Side-chain substitutions in a nanobody designed against Halomonas phosphohistidine phosphatase

The target is phosphohistidine phosphatase from Halomonas.

Target sequence: MPRELLLLRHGKSDWSKPVCDMARPLKQRGKRGSRRMGAWLAREGRVPERILTSPAERARATAETCAKAMGLARDAVVIEASLYEAGPEALVQAVACCPAAVSRLMVVGHNPGLEALLVWLLPESPPVPDDGKLLPTASLARLTLDGPWSSLGAGKARLVEIQRVRELPADLP

Starting nanobody, numbered sequentially along the chain: EVQLVESGGGLVQTGDSLRLSCAASGSISAAHAMAWFRQAPGKQRELVARVLSPTVTLYADFAKVRFTISRDTAKQTVYLQMSSLRPEDTAVYYCAVMKYDYDYWGQGTQVTVSS

Modelled complex:
Amino acid sequence: MPRELLLLRHGKSDWSKPVCDMARPLKQRGKRGSRRMGAWLAREGRVPERILTSPAERARATAETCAKAMGLARDAVVIEASLYEAGPEALVQAVACCPAAVSRLMVVGHNPGLEALLVWLLPESPPVPDDGKLLPTASLARLTLDGPWSSLGAGKARLVEIQRVRELPADLP
Amino acid sequence: EVQLVESGGGLVQTGDSLRLSCAASGSISAAHAMAWFRQAPGKQRELVARVLSPTVTLYADFAKVRFTISRDTAKQTVYLQMSSLRPEDTAVYYCAVMKYDYDYWGQGTQVTVSS
């Protein structure tokens, strides 16, 4: 069974508060989107065994809200310091270190790093949407890998789908 | 704060080449995306190309063959090499930097391609 990588951009952030970027929280809309994404993943049978998240409050809250909606234990969510505003190289290293027993991994992080990783992993550039954005906030890309996590390389993945939060079925909680 | 200054626009003829430059002032890391957009008269602004990282670029379909984006990180500058220009490439070309979502934009440089 091929390994699956889920790339999730954190939900909509709340810019109304005078906080440092690391502490910037999600908006209520962002929390709702994260819950709906988790519920959708559970309904589609795509629950990850592990979630790596940036330590930024908005990413951690996205990951934890999503995990709760999927019924995952808290220890399934792992905070990885190197993911904060990471470029694709740091993201690759974090994914490559994933234990071999994990068959589905989710990474919650930031653009442009997540978009760069997505493009780098594919043998061909993905279609560019009308709005010019590959991964808007709360969007999830699902990829398959044929080899182990440690052999992650340029062009070594296939894109299965990109799910935007605004396109989720209306009957989700 | 980041300020962006585009240059290199002008009036050219169909088939000509043109190189746009955009210099950034202020702190930009190599991990921040830089992009070119364009806006033709009466149309919405559209992506031309993005540099997502030092090794990863993305192009709009219309730009894939004729345009090349590149970045000089030391100079904090992004370039757009345009070749085989056509009248439909006439637009104001804008530079953008993404720290979160395209947070900083230049004032634009006009490119006019005459037949």
């Amino acid at each position: 069974m091929p390994r699956e990588l889920l790339l999730l951009r954190h939900g909509k952030s709340d810019w109304s508060k005078p906080v440092c970027d690391m502490a910037r929280p999600l908006k209520q809309r962002g929390k709702r989107g994260s819950r709906r994404m988790g519920a959708w993943l559970a309904r589609e049978g795509r629950v990850p065994e592990r979630i790596l998240t940036s330590p930024a409050e908005r990413a951690r809250a996205t990951a934890e809200t999503c995990a709760k909606a999927m019924g995952l234990a808290r220890d399934a969510v792992v905070i990885e310091a190197s993911l904060y505003e990471a470029g694709p190289e740091a993201l690759v290293q974090a994914v490559a270190c994933c234990p071999a027993a994990v068959s589905r991994l989710m990474v919650v992080g930031h653009n442009p790093g997540l978009e760069a990783l997505l493009v780098w992993l594919l043998p061909e550039s993905p279609p560019v949407p009308d709005d010019g954005k590959l991964l808007p906030t709360a969007s999830l890309a699902r990829l398959t890998l044929d080899g182990p996590w440690s052999s992650l390389g340029a062009g070594k993945a296939r894109l299965v789908e990109i799910q935007r939060v605004r396109e989720l079925p209306a009957d989700l909680p | 704060e980041v300020q962006l200054v585009e240059s290199g626009g002008g009036l050219v003829q169909t088939g000509d080449s043109l190189r746009l430059s955009c210099a950034a002032s202020g702190s930009i890391s190599a991990a921040h995306a830089m992009a070119w957009f364009r806006q033709a008269p009466g149309k919405q602004r559209e992506l031309v190309a993005r540099v997502l990282s030092p090794t990863v670029t993305l192009y709009a379909d219309f730009a894939k063959v004729r345009f090349t984006i590149s970045r000089d990180t030391a100079k904090q500058t992004v370039y757009l090499q345009m070749s085989s220009l056509r009248p439909e490439d006439t637009a104001v070309y804008y530079c953008a930097v993404m720290k979160y979502d395209y947070d900083y934009w230049g004032q634009g440089t006009q490119v006019t391609v005459s037949s």

Every structure and binding outcome described here is a computational prediction, and none has been measured.

1. The first candidate substitutes Y to E at position 59 in CDR2, where the tyrosine only grazes target V128. Predicted binding is essentially unchanged, and the starting design remains the template, the best design so far on which each candidate is built. The glutamate makes the same marginal contact, which suggests that this side chain contributes little.

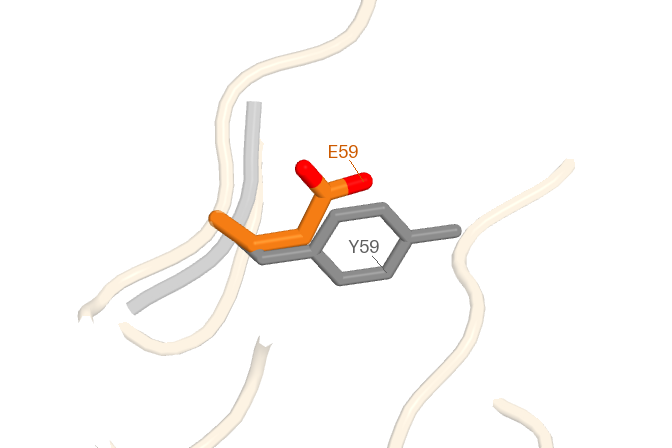
Y to E at position 59, with the old side chain gray and the new one orange; target residues, otherwise blue, are too distant to appear. Throughout, dashed lines are the polar contacts of just the one model drawn; some don't hold up in repeat predictions, and the text doesn't count them.

2. Two CDR2 substitutions come together, L to I at position 52 and S to Y at position 53. The leucine rests on E115, A116 and V119 of a target helix, and the serine on target P88. Computed binding goes down, and the pair is discarded. I52 trades target V119 for P112 and Y53 adds target G87, while binder A33 and V56 lose target P112 and W120, respectively. The loop may sit differently on the helix, but neither substitution can be blamed individually.

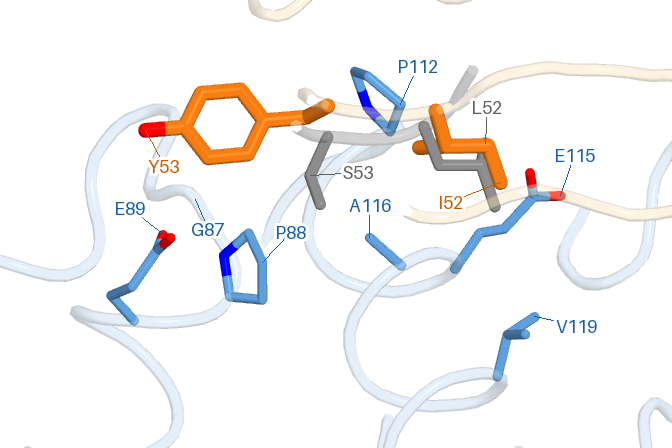
L to I at position 52 and S to Y at position 53, near target P88, P112, E115, A116 and V119.

3. In CDR3, D to E at position 101 lengthens a side chain that forms a salt bridge with target R9. The substitution is predicted to strengthen binding and enters the template. In place of the salt bridge, E101 hydrogen-bonds to target S13, including its backbone, and to W15, and lies against T137. Framework F37 also meets target D131, although binder M98 leaves target P112. The extra methylene probably lets the carboxylate reach a better set of polar partners in the target loop.

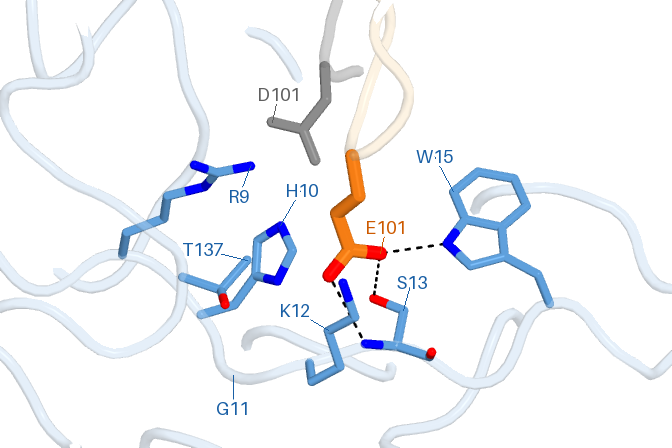
D to E at position 101, with target R9, S13, W15 and T137.

4. The next substitution is A to S at position 33, a CDR1 residue that sits against target P112. Predicted binding is improved, and the serine is carried forward. It keeps the proline contact and shows no new hydrogen bond to the target, so the contacts do not explain the gain.

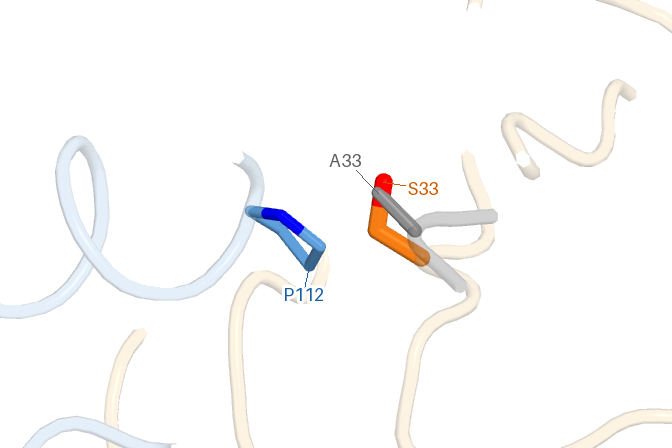
A to S at position 33, beside target P112.

5. This candidate combines R to N at position 50 with V to S at position 56, both in CDR2. The arginine forms a salt bridge with target E115 and a hydrogen bond to the G132 backbone, while the valine covers target A116, V119 and W120. The pair is predicted to destabilize the complex and is dropped. N50 finds no lasting partner, and S56 hydrogen-bonds to the backbone of target A116 but loses W120. The new bond apparently cannot offset the lost charge pairing and nonpolar contact, whose separate costs are unknown.

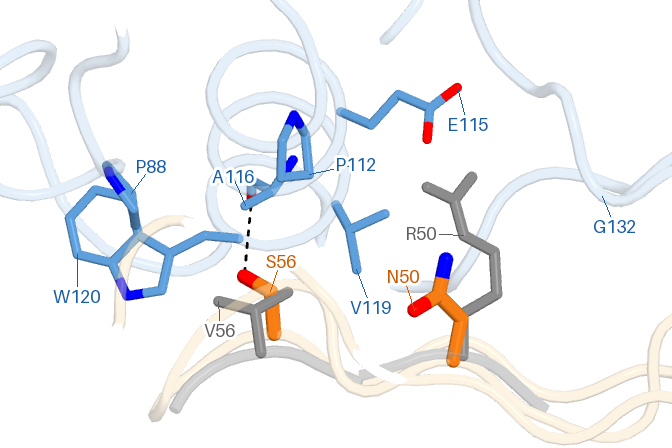
R to N at position 50 and V to S at position 56, with target E115, A116, V119, W120 and G132.

6. S to G at position 33 removes the side chain touching target P112, and L to R at position 58 replaces a CDR2 leucine lying on target V128 and L134. The candidate ranks far worse than the template. No reliable binding geometry is predicted, so its contacts cannot be interpreted. A charge on a hydrophobic patch or a more flexible CDR1 could each be responsible.

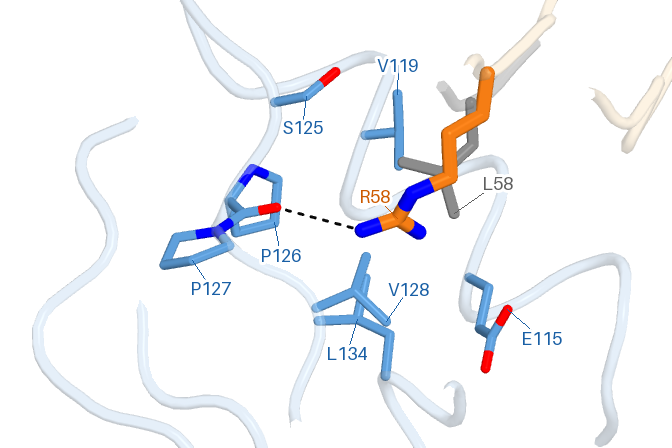
L to R at position 58, with target V119, S125, V128 and L134.

7. S to R at position 33 puts a long, charged side chain where the template's serine meets target P112. Computed binding goes down sharply, and the serine stays. The arginine only brushes the proline, and the backbone of binder Y100 loses its hydrogen bond to target R9. The site probably has room for only a small residue, with added bulk disturbing CDR3 as well.

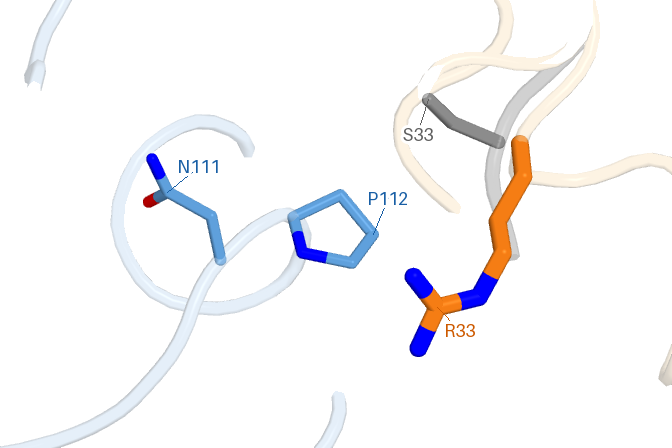
S to R at position 33, beside target N111 and P112.

8. S to L at position 53 enlarges the CDR2 residue that contacts target P88. This is predicted to weaken binding greatly and is not retained. The leucine reaches target A116 in addition to P88, but binder V56 loses target W120, as it does in candidate 2. A larger side chain here may wedge the loop out of its preferred position.

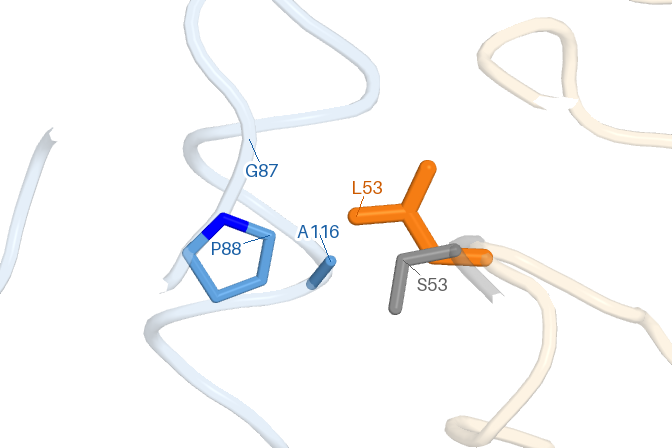
S to L at position 53, with target G87, P88 and A116.

9. The same serine, resting on target P88, is next replaced through S to M at position 53. Predicted binding is reduced, leaving the template as it is. The methionine spreads across target G87, P88, P112 and A116, showing that broader contact need not mean a better fit. Its flexible, unbranched chain may adapt to a tight space more easily than leucine, which would account for the smaller penalty.

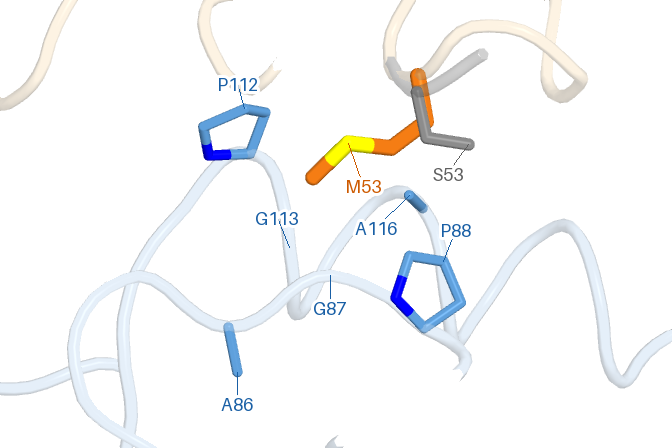
S to M at position 53, with target G87, P88, P112 and A116.

10. V to F at position 56 introduces an aromatic ring where the valine meets target A116, V119 and W120. The substitution is predicted to destabilize the complex severely and is rejected. The phenylalanine keeps A116 and W120 and reaches target P88, but both it and binder L52 lose target V119. The ring is probably too large for the two CDR2 residues to lie on the helix together.

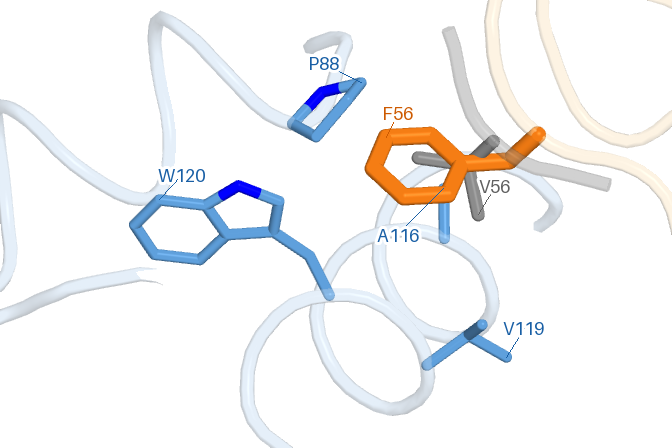
V to F at position 56, with target P88, A116, V119 and W120.

11. Y to R at position 100 alters a CDR3 residue that lies against target W15 and D21 and hydrogen-bonds through its backbone to target R9. Predicted binding is about the same, so the template keeps the tyrosine. The arginine preserves the packing and forms salt bridges with target D21 and E85, although the backbone bond is absent. That loss and the cost of desolvating the charges may cancel the benefit of pairing them.

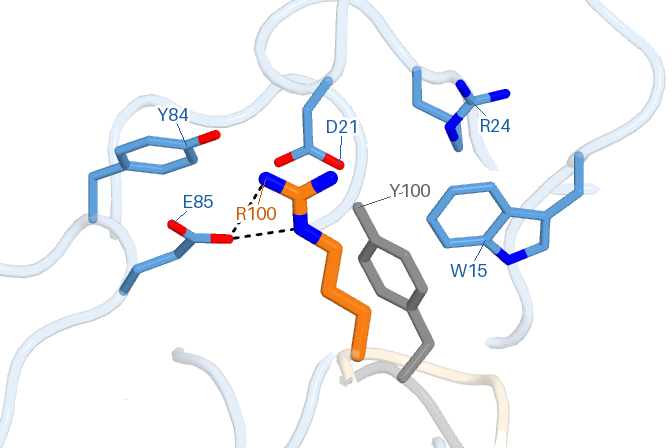
Y to R at position 100, with target W15, D21 and E85.

12. V to T at position 56 exchanges a methyl group for a hydroxyl on the residue facing target A116, V119 and W120. The candidate ranks worse, and the valine is kept. The threonine holds A116 and V119 but no longer touches W120. Because the two side chains are similar in shape, polarity is the likely cause, and this part of the helix appears to prefer a partner that is both compact and nonpolar.

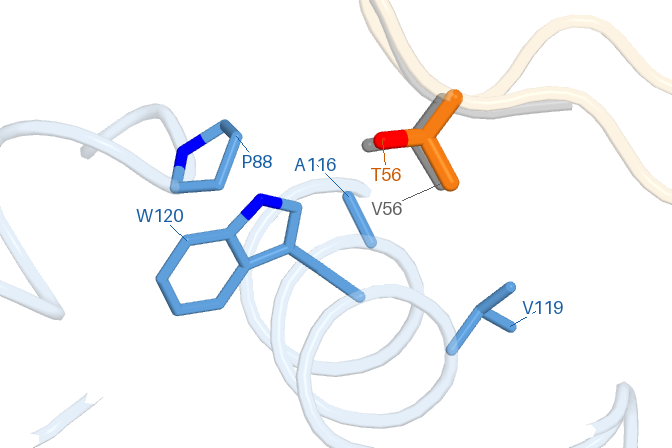
V to T at position 56, with target P88, A116, V119 and W120.

13. In CDR1, S to T at position 29 accompanies A to S at position 31. S29 has no persistent contact with the target, whereas A31 sits against target E85. Computed binding goes up, and both substitutions join the template. T29 still lacks a stable partner, and S31 only skims target E85 and P112. These contacts offer no clear reason for the improvement, which cannot be assigned to either substitution alone.

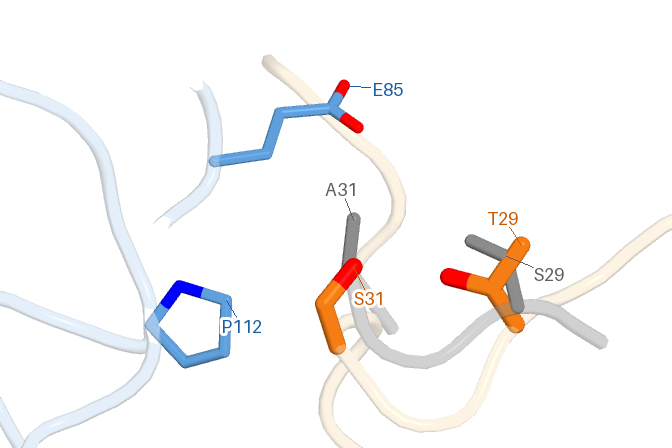
S to T at position 29 and A to S at position 31, with target E85 and P112.

14. The new template receives S to D at position 31, where the serine lightly touches target E85 and P112, and L to N at position 58, where the leucine covers target V128 and L134. Predicted binding is greatly reduced, and neither is kept. D31 remains peripheral, while N58 gives up the hydrophobic contacts for a hydrogen bond to target S125. Framework L47 loses its backbone hydrogen bond with target D130, and binder L47 and R50 no longer pack against target G132. A loosened hold on this target loop may be the cause, though repulsion between binder D31 and target E85 could contribute.

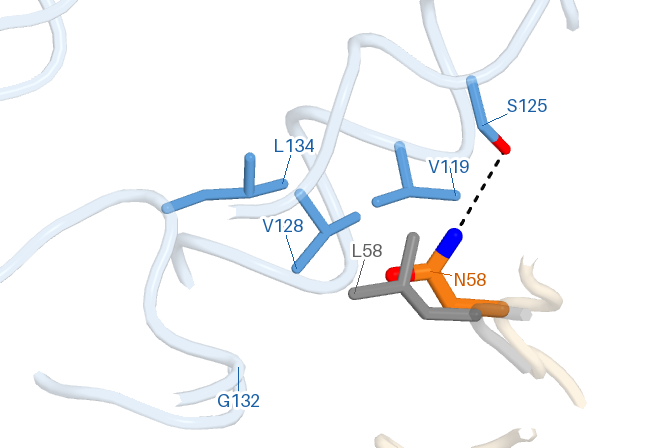
L to N at position 58, with target S125, V128, G132 and L134.

15. L to S at position 58, made alone, shortens the side chain lying on target V128 and L134. Computed binding goes down steeply, and the template stands. The serine touches target V119 instead, and both the backbone bond from binder L47 to target D130 and the packing of binder R50 against target G132 again disappear. Binder E46 also moves away from the like-charged D130, evidently without enough benefit to compensate. The leucine thus seems to anchor the target loop against the nanobody.

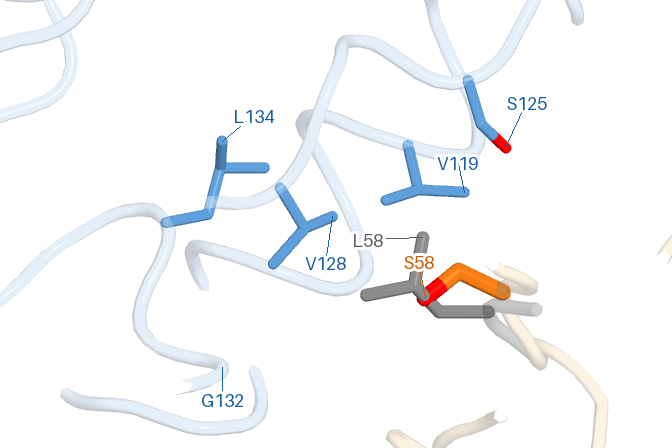
L to S at position 58, with target V119, V128, G132 and L134.

16. This candidate pairs S to I at position 53 with Y to F at position 100. The serine contacts target P88, and the tyrosine, in the current template, rests on target W15 and D21 and hydrogen-bonds to E85. The pair is predicted to weaken binding markedly and is set aside. I53 adds target P112 and A116, while binder S33, R50 and V56 lose their packing against target P112, G132 and W120, respectively. F100 keeps W15 and gains a backbone bond to target R9, but loses D21 and E85. Crowding at position 53 would match the earlier results, although the missing hydroxyl may also matter.

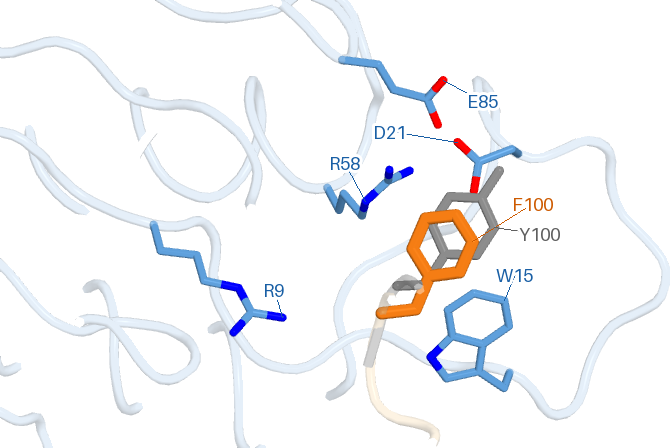
Y to F at position 100, with target R9, W15, D21 and E85.

17. L to Q at position 58 places an amide where the leucine meets target V128 and L134. The candidate ranks worse and is not adopted. The glutamine lies against target V119 and S125 and hydrogen-bonds to the P126 backbone. The framework contacts rearrange, with binder F37 moving from target D131 to G132, and binder R45 bonding to the target D130 backbone in place of L47. These replacements may explain why glutamine costs less than serine, but they apparently do not make up for the hydrophobic anchor.

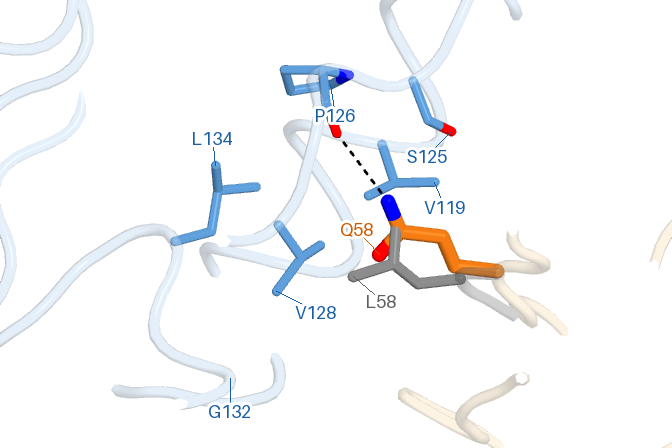
L to Q at position 58, with target V119, S125, P126, V128 and L134.

The best design overall is candidate 13, which ranks far better than the starting nanobody and has a confidently predicted interface. It carries S to T at position 29, A to S at positions 31 and 33, and D to E at position 101.

Final sequence: EVQLVESGGGLVQTGDSLRLSCAASGSITASHSMAWFRQAPGKQRELVARVLSPTVTLYADFAKVRFTISRDTAKQTVYLQMSSLRPEDTAVYYCAVMKYEYDYWGQGTQVTVSS

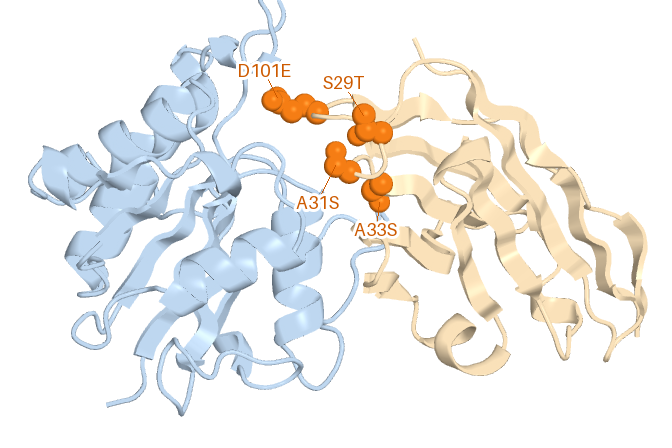
The whole final complex, with the target pale blue, the binder pale orange and side chains that differ from the start as orange spheres.

The predictions favor a binder whose CDR2 fits closely against the target helix and the loop that follows it. Binder R50 pairs with target E115, L52 and V56 supply aliphatic surface against the helix, and L58 covers target V128 and L134, beside a backbone bond from framework L47 to target D130. The evidence is firmest for valine at 56 and leucine at 58, since positions 50 and 52 are varied only in combination. In CDR3, glutamate is favored over aspartate at 101, where it reaches target S13 and W15, and position 100 accepts tyrosine or arginine against target W15 and D21. Serines are favored at 33 and 53, facing target P112 and P88, and binder T29 and S31 are supported only as a pair.

The predictions argue against bulky residues at 33 or 53, an aromatic or polar residue at 56, and a polar residue at 58. On this surface, a new hydrogen bond is not expected to strengthen binding when it comes at the expense of a well-fitted hydrophobic contact.